# Antibody recognition of an acidic site on a PBS lyase HEAT-like repeat

A carboxylate is costly to bury, because whatever displaces its water must supply hydrogen bonds or a countercharge. The site studied here, on a PBS lyase HEAT-like repeat from Crocosphaera watsonii, posed that problem by placing acidic loop residues beside hydrophobic helical surfaces. The binder was an antibody Fv. All structures and binding effects described here were computed, and none was measured.

Target sequence: MIYLKQTLFTDDLEICKIIIDLLGNQKCETVRNQSSEILEDFLLSNNPISQEPKIKQKMAVAFGELGNQTAISCLKKLSHDSNKSVKLHAVSGLKKNEH

Starting design: VH: EVKLEESGAELVRPGASVTLSCAASGYTFTNYRIHWVKQPPVGGLEWIGTLLPESNNPAYNQNFKGRATLTADKSSSTAYMELRSLTSEDSAVYYCTRKKKTFILGLLLEQLAYWGQGTSVTVSS VL: DIQMTQSPSSLSASLGGKVTITCQSSQDIHKNLGWYQHKPGKGPRLLIHYASILEPDIPSRFSGSGSGRDYSFSISNLEPEDTATYYCLQDYQYPYTFGAGTKLELK

Modelled complex:
Amino acid sequence: MIYLKQTLFTDDLEICKIIIDLLGNQKCETVRNQSSEILEDFLLSNNPISQEPKIKQKMAVAFGELGNQTAISCLKKLSHDSNKSVKLHAVSGLKKNEH
Amino acid sequence: EVKLEESGAELVRPGASVTLSCAASGYTFTNYRIHWVKQPPVGGLEWIGTLLPESNNPAYNQNFKGRATLTADKSSSTAYMELRSLTSEDSAVYYCTRKKKTFILGLLLEQLAYWGQGTSVTVSS
Amino acid sequence: DIQMTQSPSSLSASLGGKVTITCQSSQDIHKNLGWYQHKPGKGPRLLIHYASILEPDIPSRFSGSGSGRDYSFSISNLEPEDTATYYCLQDYQYPYTFGAGTKLELK
Repeated sequence: MIYLKQTLFTDDLEICKIIIDLLGNQKCETVRNQSSEILEDFLLSNNPISQEPKIKQKMAVAFGELGNQTAISCLKKLSHDSNKSVKLHAVSGLKKNEH
Repeated sequence: EVKLEESGAELVRPGASVTLSCAASGYTFTNYRIHWVKQPPVGGLEWIGTLLPESNNPAYNQNFKGRATLTADKSSSTAYMELRSLTSEDSAVYYCTRKKKTFILGLLLEQLAYWGQGTSVTVSS
Repeated sequence: DIQMTQSPSSLSASLGGKVTITCQSSQDIHKNLGWYQHKPGKGPRLLIHYASILEPDIPSRFSGSGSGRDYSFSISNLEPEDTATYYCLQDYQYPYTFGAGTKLELK
């Protein structure tokens, strides 16, 4: 998990997207919780790659798949993003996880 | 083959601005961050900042914030660095550079390995 | 910011000898360290990445080691073309920072 967390800060935009998708598709509850925390830390980092609209869009999709408390908190933040596509994907993720 | 071709030498006056270019080829320009490095005539190398061309979203070394501006033109696959309010301390060779990916036992490792030839900037009164 | 303390600032050594250069970071950089050779009129040349992994086409007489905050770089069987300035670089976090450099001269 530490290796995947470090790889998110890659200079390669496509690899960053692949890692986000990998984290969003974890099956084991413990690993899914770790994945949400890794993505939250990445989203809140000062690194500009986590603020790229296409990267935030991928994170919104991944958080929608993970659906735990950390993911929902991050989706709420992303639902207020200035980028329209990021906002729409975050809202979709929140709806996916409604009771 | 990844290539980074930098613009030619510049002779400028103090207080002026200069814009350096870095033309990239051999890869998908918008997918990779470009980094800029300063080599002063005396002293060591200094990292200036980085730019992801997809959105023109830069990050700067604090020492250059407010004086350096990093941009890119996606249509020409060219990165730019503007240096403003030049002083003699800005006389240096400036490099653009990009990381090379290495996969070892399924692990991704990256390090600055592709370098432009350098652009010499001389600031003289 | 992560400070990189590189030692020594200069070296003089004999052909066929061995030299060792060190870099210490102000915090753990998890092996995110490269070693570079820099000659006048040329761009920096990456020799070693991830603290210890030799780049292709770099002779095995170049080596690196270390972890955490303490890193070493060595050149054995020194040759005339090894006259250069050598730098470490941490790329663990922004701003990326170089060591101050080590100027190597051969007698």

Numbering is sequential along each chain rather than by an antibody scheme. Binder residues are marked heavy or light, and all others belong to the target. In the starting model, CDR-H1 and CDR-H3 surrounded the loop from Thr10 to Asp12, while CDR-H2 and CDR-L3 faced the stretch around Pro48 and Glu52. Each mutant was compared with its parent, the best design up to that point.

## The CDR3 loops and the acidic surface

Against the target, the mutant carrying heavy L105G and light Q93E was predicted to perform better than the starting design. Neither position made steady contact before or after, so the contacts did not explain the gain. Both replacements were carried forward.

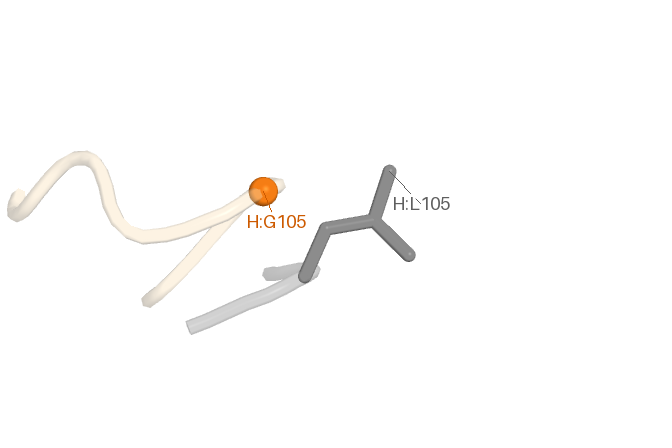
Heavy L105G, with the old side chain gray and the new one orange; target residues, blue in these close-ups, are too distant to be drawn here. Throughout, dashed lines are the polar contacts of just the one model drawn; the description keeps to bonds found in a majority of the models.

Under heavy L52P and S55W, predicted binding was far worse. In CDR-H2, heavy Leu52 had packed against Leu13 and Glu52, and heavy Ser55 had hydrogen-bonded to Glu52. The mutant could not be placed reliably. Proline may have distorted the loop, or tryptophan crowded it.

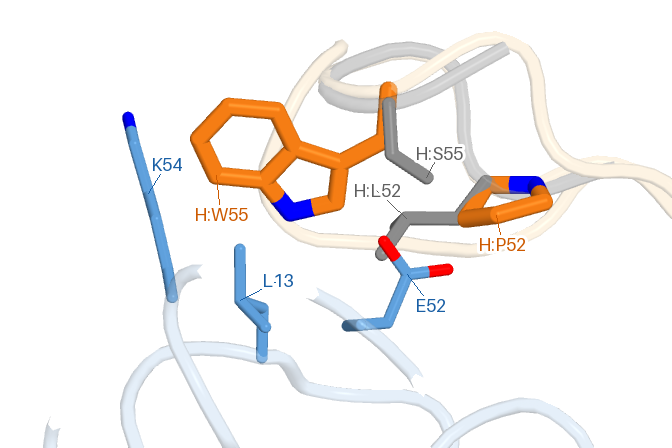
Heavy L52P and S55W, laid onto the parent's pose, near Leu13, Glu52 and Lys54.

Heavy Y32H with H35R was judged likely to weaken binding greatly. Heavy Tyr32 and His35 had hydrogen-bonded to Asp12 and Asp11, respectively. No dependable binding geometry emerged, suggesting that basic groups alone could not satisfy these aspartates without the right fit.

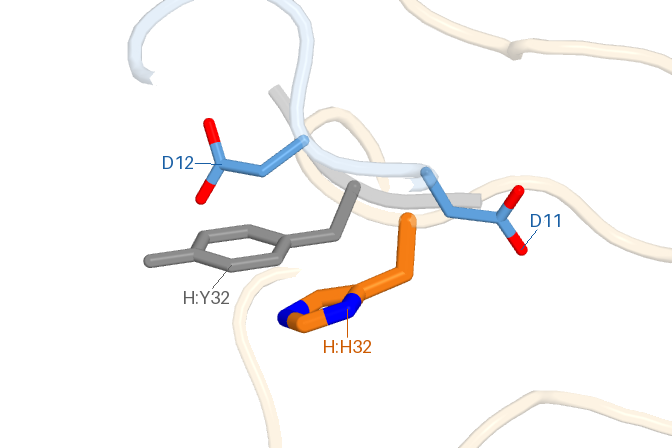
Heavy Y32H beside Asp11 and Asp12.

On the prediction for heavy E54Y and S55Y, binding would be much weaker. Heavy Glu54 had formed a salt bridge with Lys54, which tyrosine cannot make, and heavy Ser55 had been a compact partner for Glu52. The mutant's placement was uncertain; adjacent rings may have overfilled the turn.

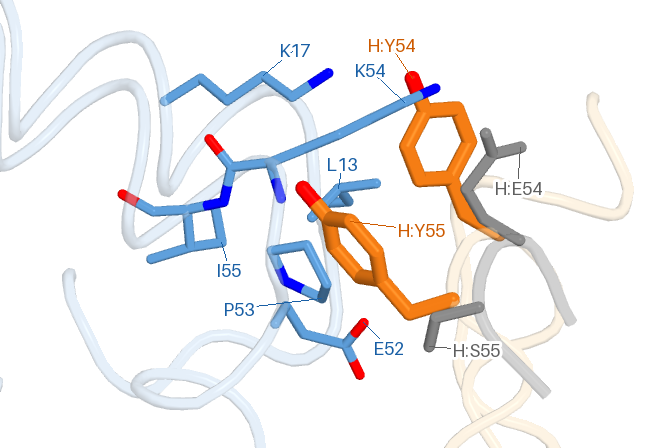
Heavy E54Y and S55Y, laid onto the parent's pose, near Leu13, Glu52 and Lys54.

## The light-chain edge and the packing surfaces

When heavy G106Y and light Y94Q were introduced, modelled binding weakened sharply. Heavy position 106 made no steady contact in either form. Light Tyr94 had packed on Pro48, a natural partner for an aromatic ring, whereas glutamine only grazed Asn47 and Pro48. Lost packing or lost glycine flexibility may have outweighed a new hydrogen bond from heavy Asn57 to Glu52.

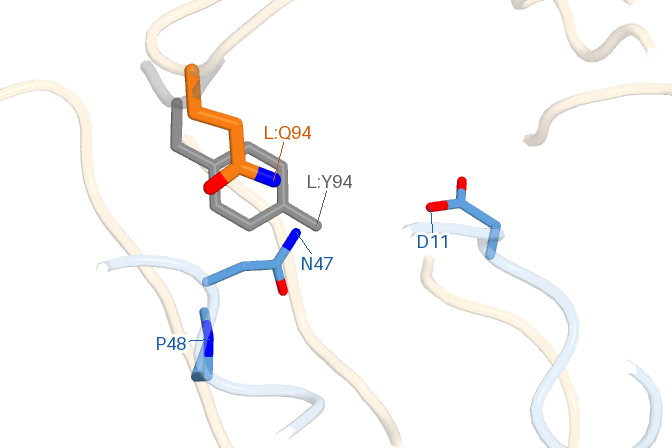
Light Y94Q beside Asp11, Asn47 and Pro48.

For the heavy N31S, L52I and L107I mutant, binding was expected to be far weaker than the parent's. Heavy Ile107 still packed on Tyr3, heavy Ile52 added contact with Pro48 and Ile49, and heavy Arg33 gained a salt bridge with Asp11. However, Leu13 lost its backbone hydrogen bond to heavy position 31 and its packing with heavy Glu54, losses that may have mattered more.

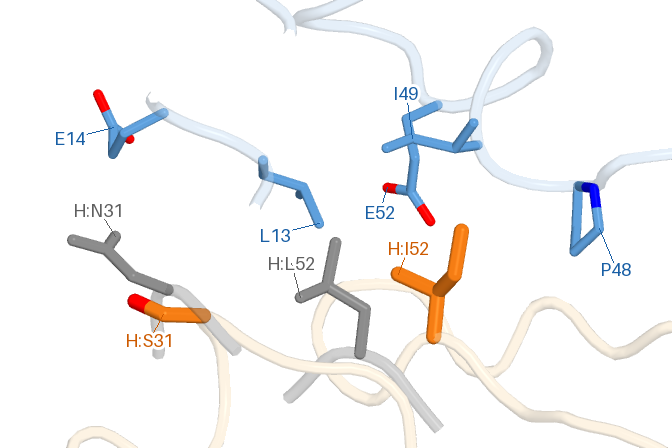
Heavy L52I and N31S near Leu13, Glu14, Pro48, Ile49 and Glu52.

The heavy L52I, F103W and E110D mutant was predicted to perform far worse than the parent. Heavy Phe103 had only brushed Ile15, but heavy Glu110 had hydrogen-bonded to Thr10 and the Asp11 backbone. Aspartate might have been too short for this, although no trustworthy model of the complex was available to show it.

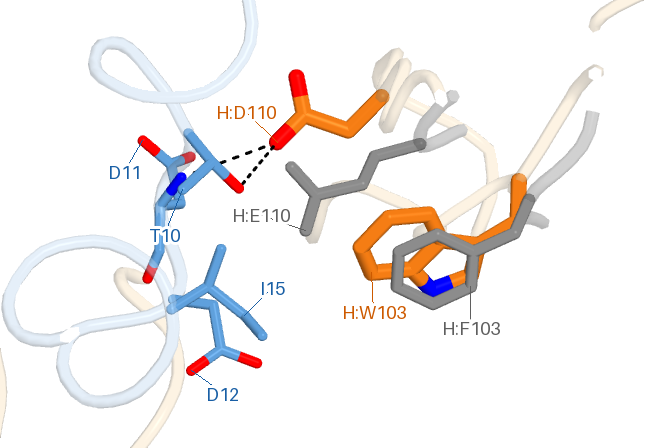
Heavy E110D and F103W near Thr10, Asp11, Asp12 and Ile15.

With heavy R33G, heavy E110L and light Y94F, computed binding was much worse. Glycine removed a side chain that had packed on Asp11, and leucine could not reproduce the hydrogen bonds of heavy Glu110. Phenylalanine retained the ring that had met Pro48. The complex was too poorly defined to separate these effects.

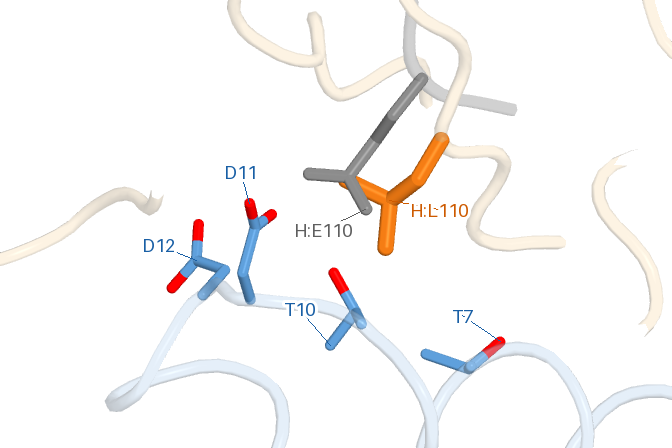
Heavy E110L near Thr7, Thr10, Asp11 and Asp12.

The forecast for heavy L52H, N57I and L108N was a large loss of binding. Heavy Asn57 had made only marginal contact, but the leucines had packed against Leu13 and Glu52 (heavy Leu52) and Thr7 and Ile15 (heavy Leu108). Polar substitutes plausibly suited these surfaces poorly, though the mutant's orientation remained unresolved.

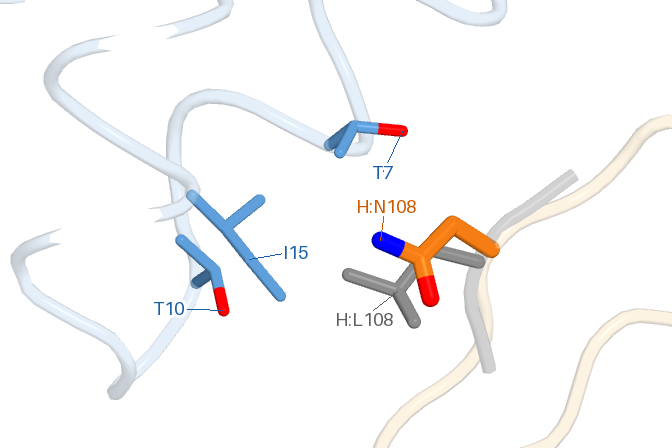
Heavy L108N near Thr7, Thr10 and Ile15.

According to the prediction, heavy N31L, heavy F103L and light Y94A would make binding much weaker. Heavy Asn31 had packed on Glu14 and bonded to the Leu13 backbone, while heavy Phe103 had contributed little contact. Alanine removed the ring lying against Pro48. Without a credible placement, the cause stayed open.

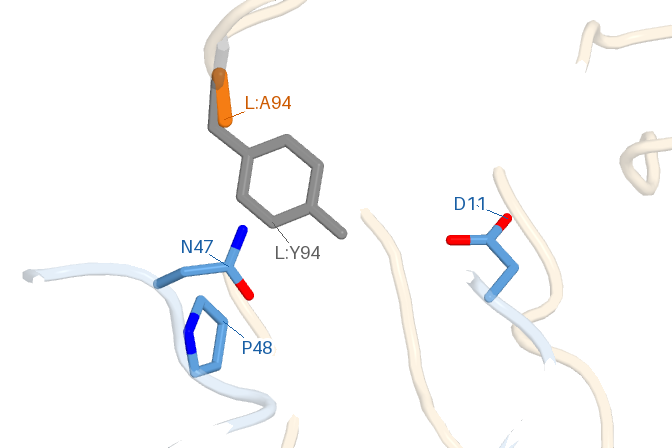
Light Y94A, laid onto the parent's pose, near Asp11, Asn47 and Pro48.

## CDR-H1 and CDR-H2

Introducing heavy H35Y and E54D lowered predicted binding substantially. Heavy Tyr35 still hydrogen-bonded to Asp11, and heavy Asp54 kept the Lys54 salt bridge but no longer packed on Leu13. The backbone bonds from heavy Asn31 to Leu13 and heavy Arg33 to Asp11 disappeared. The larger ring may have displaced CDR-H1.

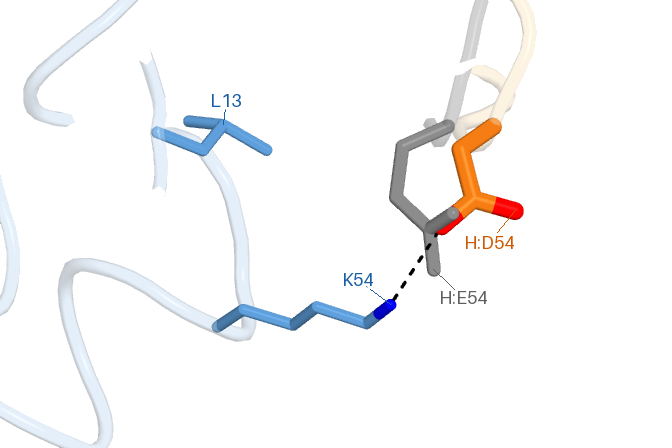
Heavy E54D beside Leu13 and Lys54.

For heavy H35K with S55Y, the expectation was binding far weaker than the parent's. These replacements lengthened the hydrogen-bond partners of Asp11 and Glu52, and no convincing complex resulted. Every mutant with a longer side chain at heavy position 35 or an aromatic one at heavy position 55 had fared badly, suggesting limited room.

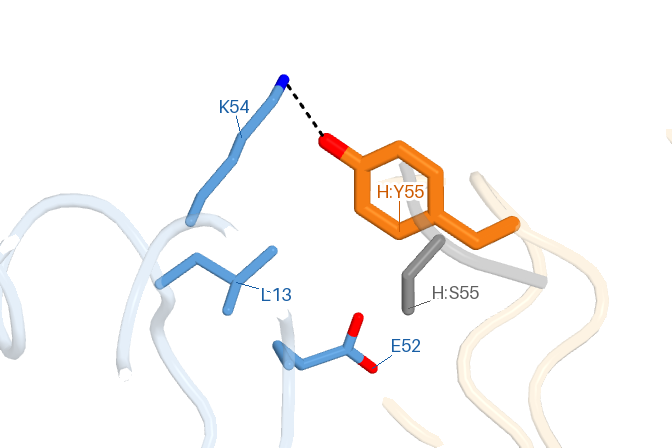
Heavy S55Y near Leu13, Glu52 and Lys54.

Against the target, the heavy N31S, Y32R and R33L mutant was predicted to perform far better than the parent. Heavy Ser31 and Leu33 preserved the backbone bonds to Leu13 and Asp11. Heavy Leu33 also reached Pro48 and Ile49, and heavy Thr50 and Leu52 now packed on Pro48. Heavy Arg32 lay against Asp12 without the tyrosine's hydrogen bond. Heavy Glu54, meanwhile, lost its Lys54 salt bridge and approached the like charge of Glu52. Better hydrophobic packing plausibly outweighed these costs, although no replacement was tested alone. This mutant became the parent.

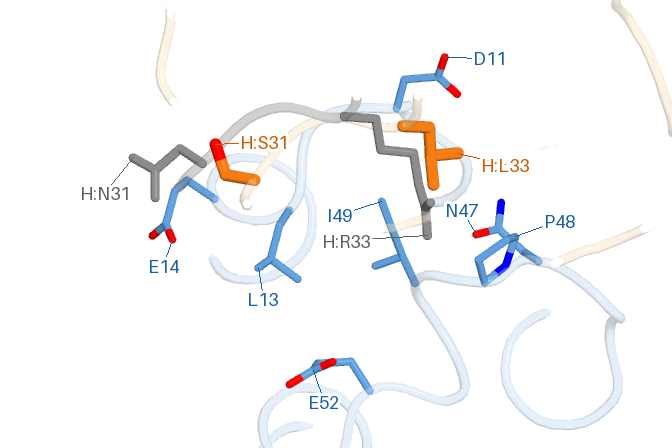
Heavy R33L and N31S near Asp11, Leu13, Pro48 and Ile49.

Under heavy L33N and L52I, modelled binding was far worse. Heavy Asn33 still packed on Asp11 but lost the backbone bond and the contacts with Pro48 and Ile49, consistent with a hydrophobic preference there. Heavy Ile52 kept the leucine's partners, while heavy Ser31 disengaged from Leu13.

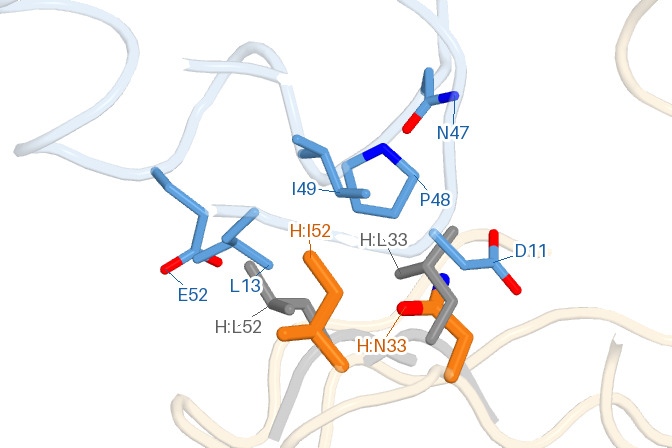
Heavy L33N and L52I near Asp11, Pro48, Ile49 and Glu52.

Heavy L52I with P58V was expected to weaken binding greatly. Packing at heavy position 52 persisted, and heavy Val58, like the proline, scarcely reached Pro48. Yet heavy Ser31 lost Leu13 and heavy Arg32 lost Asp12. Isoleucine branches closer to the backbone than leucine and may have shifted CDR-H1; every mutant containing L52I fared badly, though each carried other replacements.

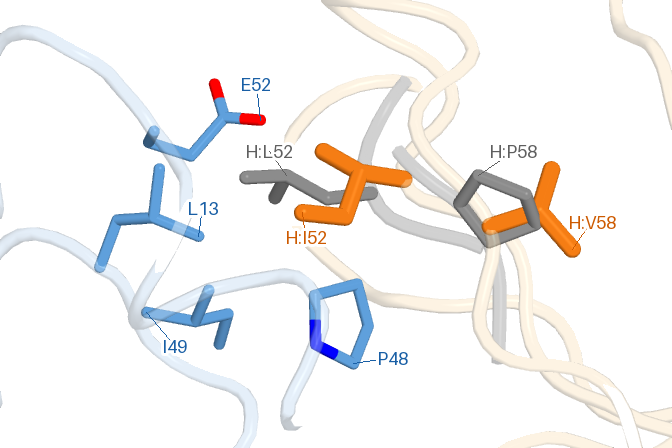
Heavy L52I and P58V near Leu13, Pro48, Ile49 and Glu52.

## The rim around Pro48 and Glu52

On the prediction for heavy S55G, light Y92R and light Y94P, binding would be about the same, and the parent was retained. Glycine gave up the Glu52 hydrogen bond, proline lost the packing on Asn46 and Pro48, and light position 92 stayed out of steady contact. New packing of heavy Glu54 on Leu13 and a bond from the heavy Leu108 backbone to Gln6 may have compensated.

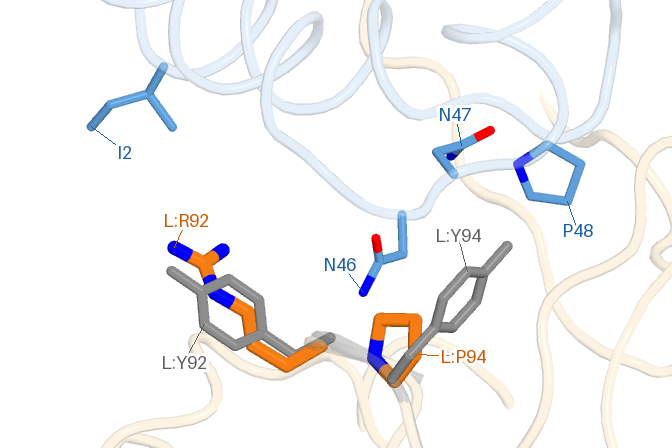
Light Y94P and Y92R near Ile2, Asn46, Asn47 and Pro48.

When heavy A59T and light Y94T were introduced, predicted binding weakened. Heavy Thr59 kept the alanine's packing on Pro48 and added a hydrogen bond to the Asn46 backbone. Light Thr94 made no steady contact, and the new bond apparently did not make up for the missing ring.

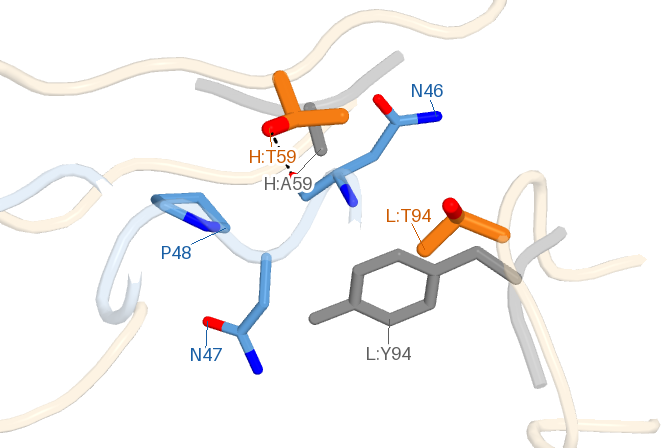
Heavy A59T and light Y94T near Asn46, Asn47 and Pro48.

For the heavy S55T and K99S mutant, binding was expected to be far weaker than the parent's. Heavy Thr55 retained the Glu52 hydrogen bond, and heavy Ser99 formed one with Asp11, where the lysine had packed. However, heavy Glu110 now lay close to Asp11, and heavy Leu52 lost Pro48. The lysine may have been offsetting repulsion between those carboxylates.

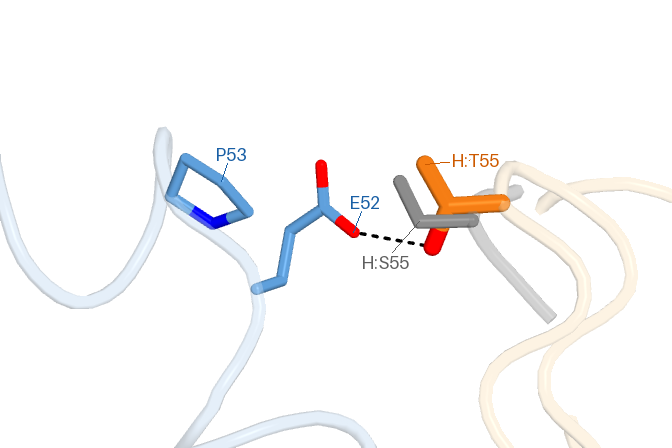
Heavy S55T beside Glu52 and Pro53.

## Requirements of the site

The best design overall carried heavy N31S, Y32R, R33L and L105G with light Q93E. Its interface was modelled with confidence, and its predicted binding was far better than the starting design's.

Final design: VH: EVKLEESGAELVRPGASVTLSCAASGYTFTSRLIHWVKQPPVGGLEWIGTLLPESNNPAYNQNFKGRATLTADKSSSTAYMELRSLTSEDSAVYYCTRKKKTFIGGLLLEQLAYWGQGTSVTVSS VL: DIQMTQSPSSLSASLGGKVTITCQSSQDIHKNLGWYQHKPGKGPRLLIHYASILEPDIPSRFSGSGSGRDYSFSISNLEPEDTATYYCLQDYEYPYTFGAGTKLELK

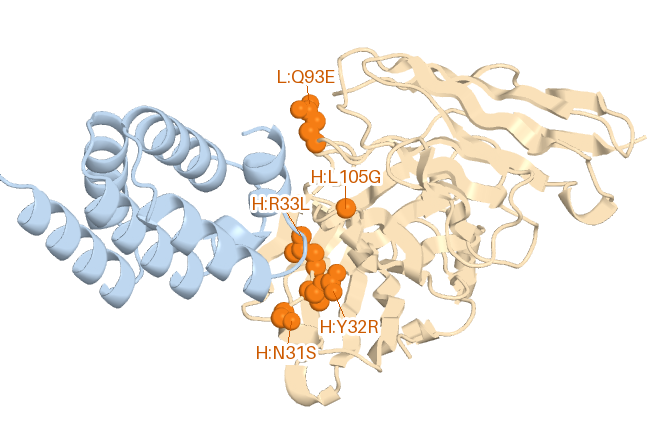
The final complex, with the target pale blue, the binder pale orange and side chains that differ from the start as orange spheres.

Because replacements were always combined, preferences at single positions remained inferences. The predictions favored a CDR-H1 whose backbone, at heavy positions 31 and 33, bonded to Leu13 and Asp11. Around the acidic loop they favored polar partners of suitable reach: heavy His35 and Lys99 at Asp11, heavy Arg32 and Lys101 at Asp12, and heavy Glu110 at Thr10.

The hydrophobic surfaces were best served by leucines, with heavy Leu33 and Leu52 on Pro48 and Ile49, heavy Leu107 on Tyr3 and heavy Leu108 on Ile15. A small residue at heavy position 55 suited Glu52. Light Tyr94 was generally preferred against Pro48, although one mutant lost it without predicted cost.

The predictions disfavored bulk at heavy positions 35 and 55, substitutes for heavy Leu52, and removal of the positive charge beside Asp11 at heavy position 99. Added side-chain contacts did not compensate when CDR-H1 lost its backbone pairing with the target.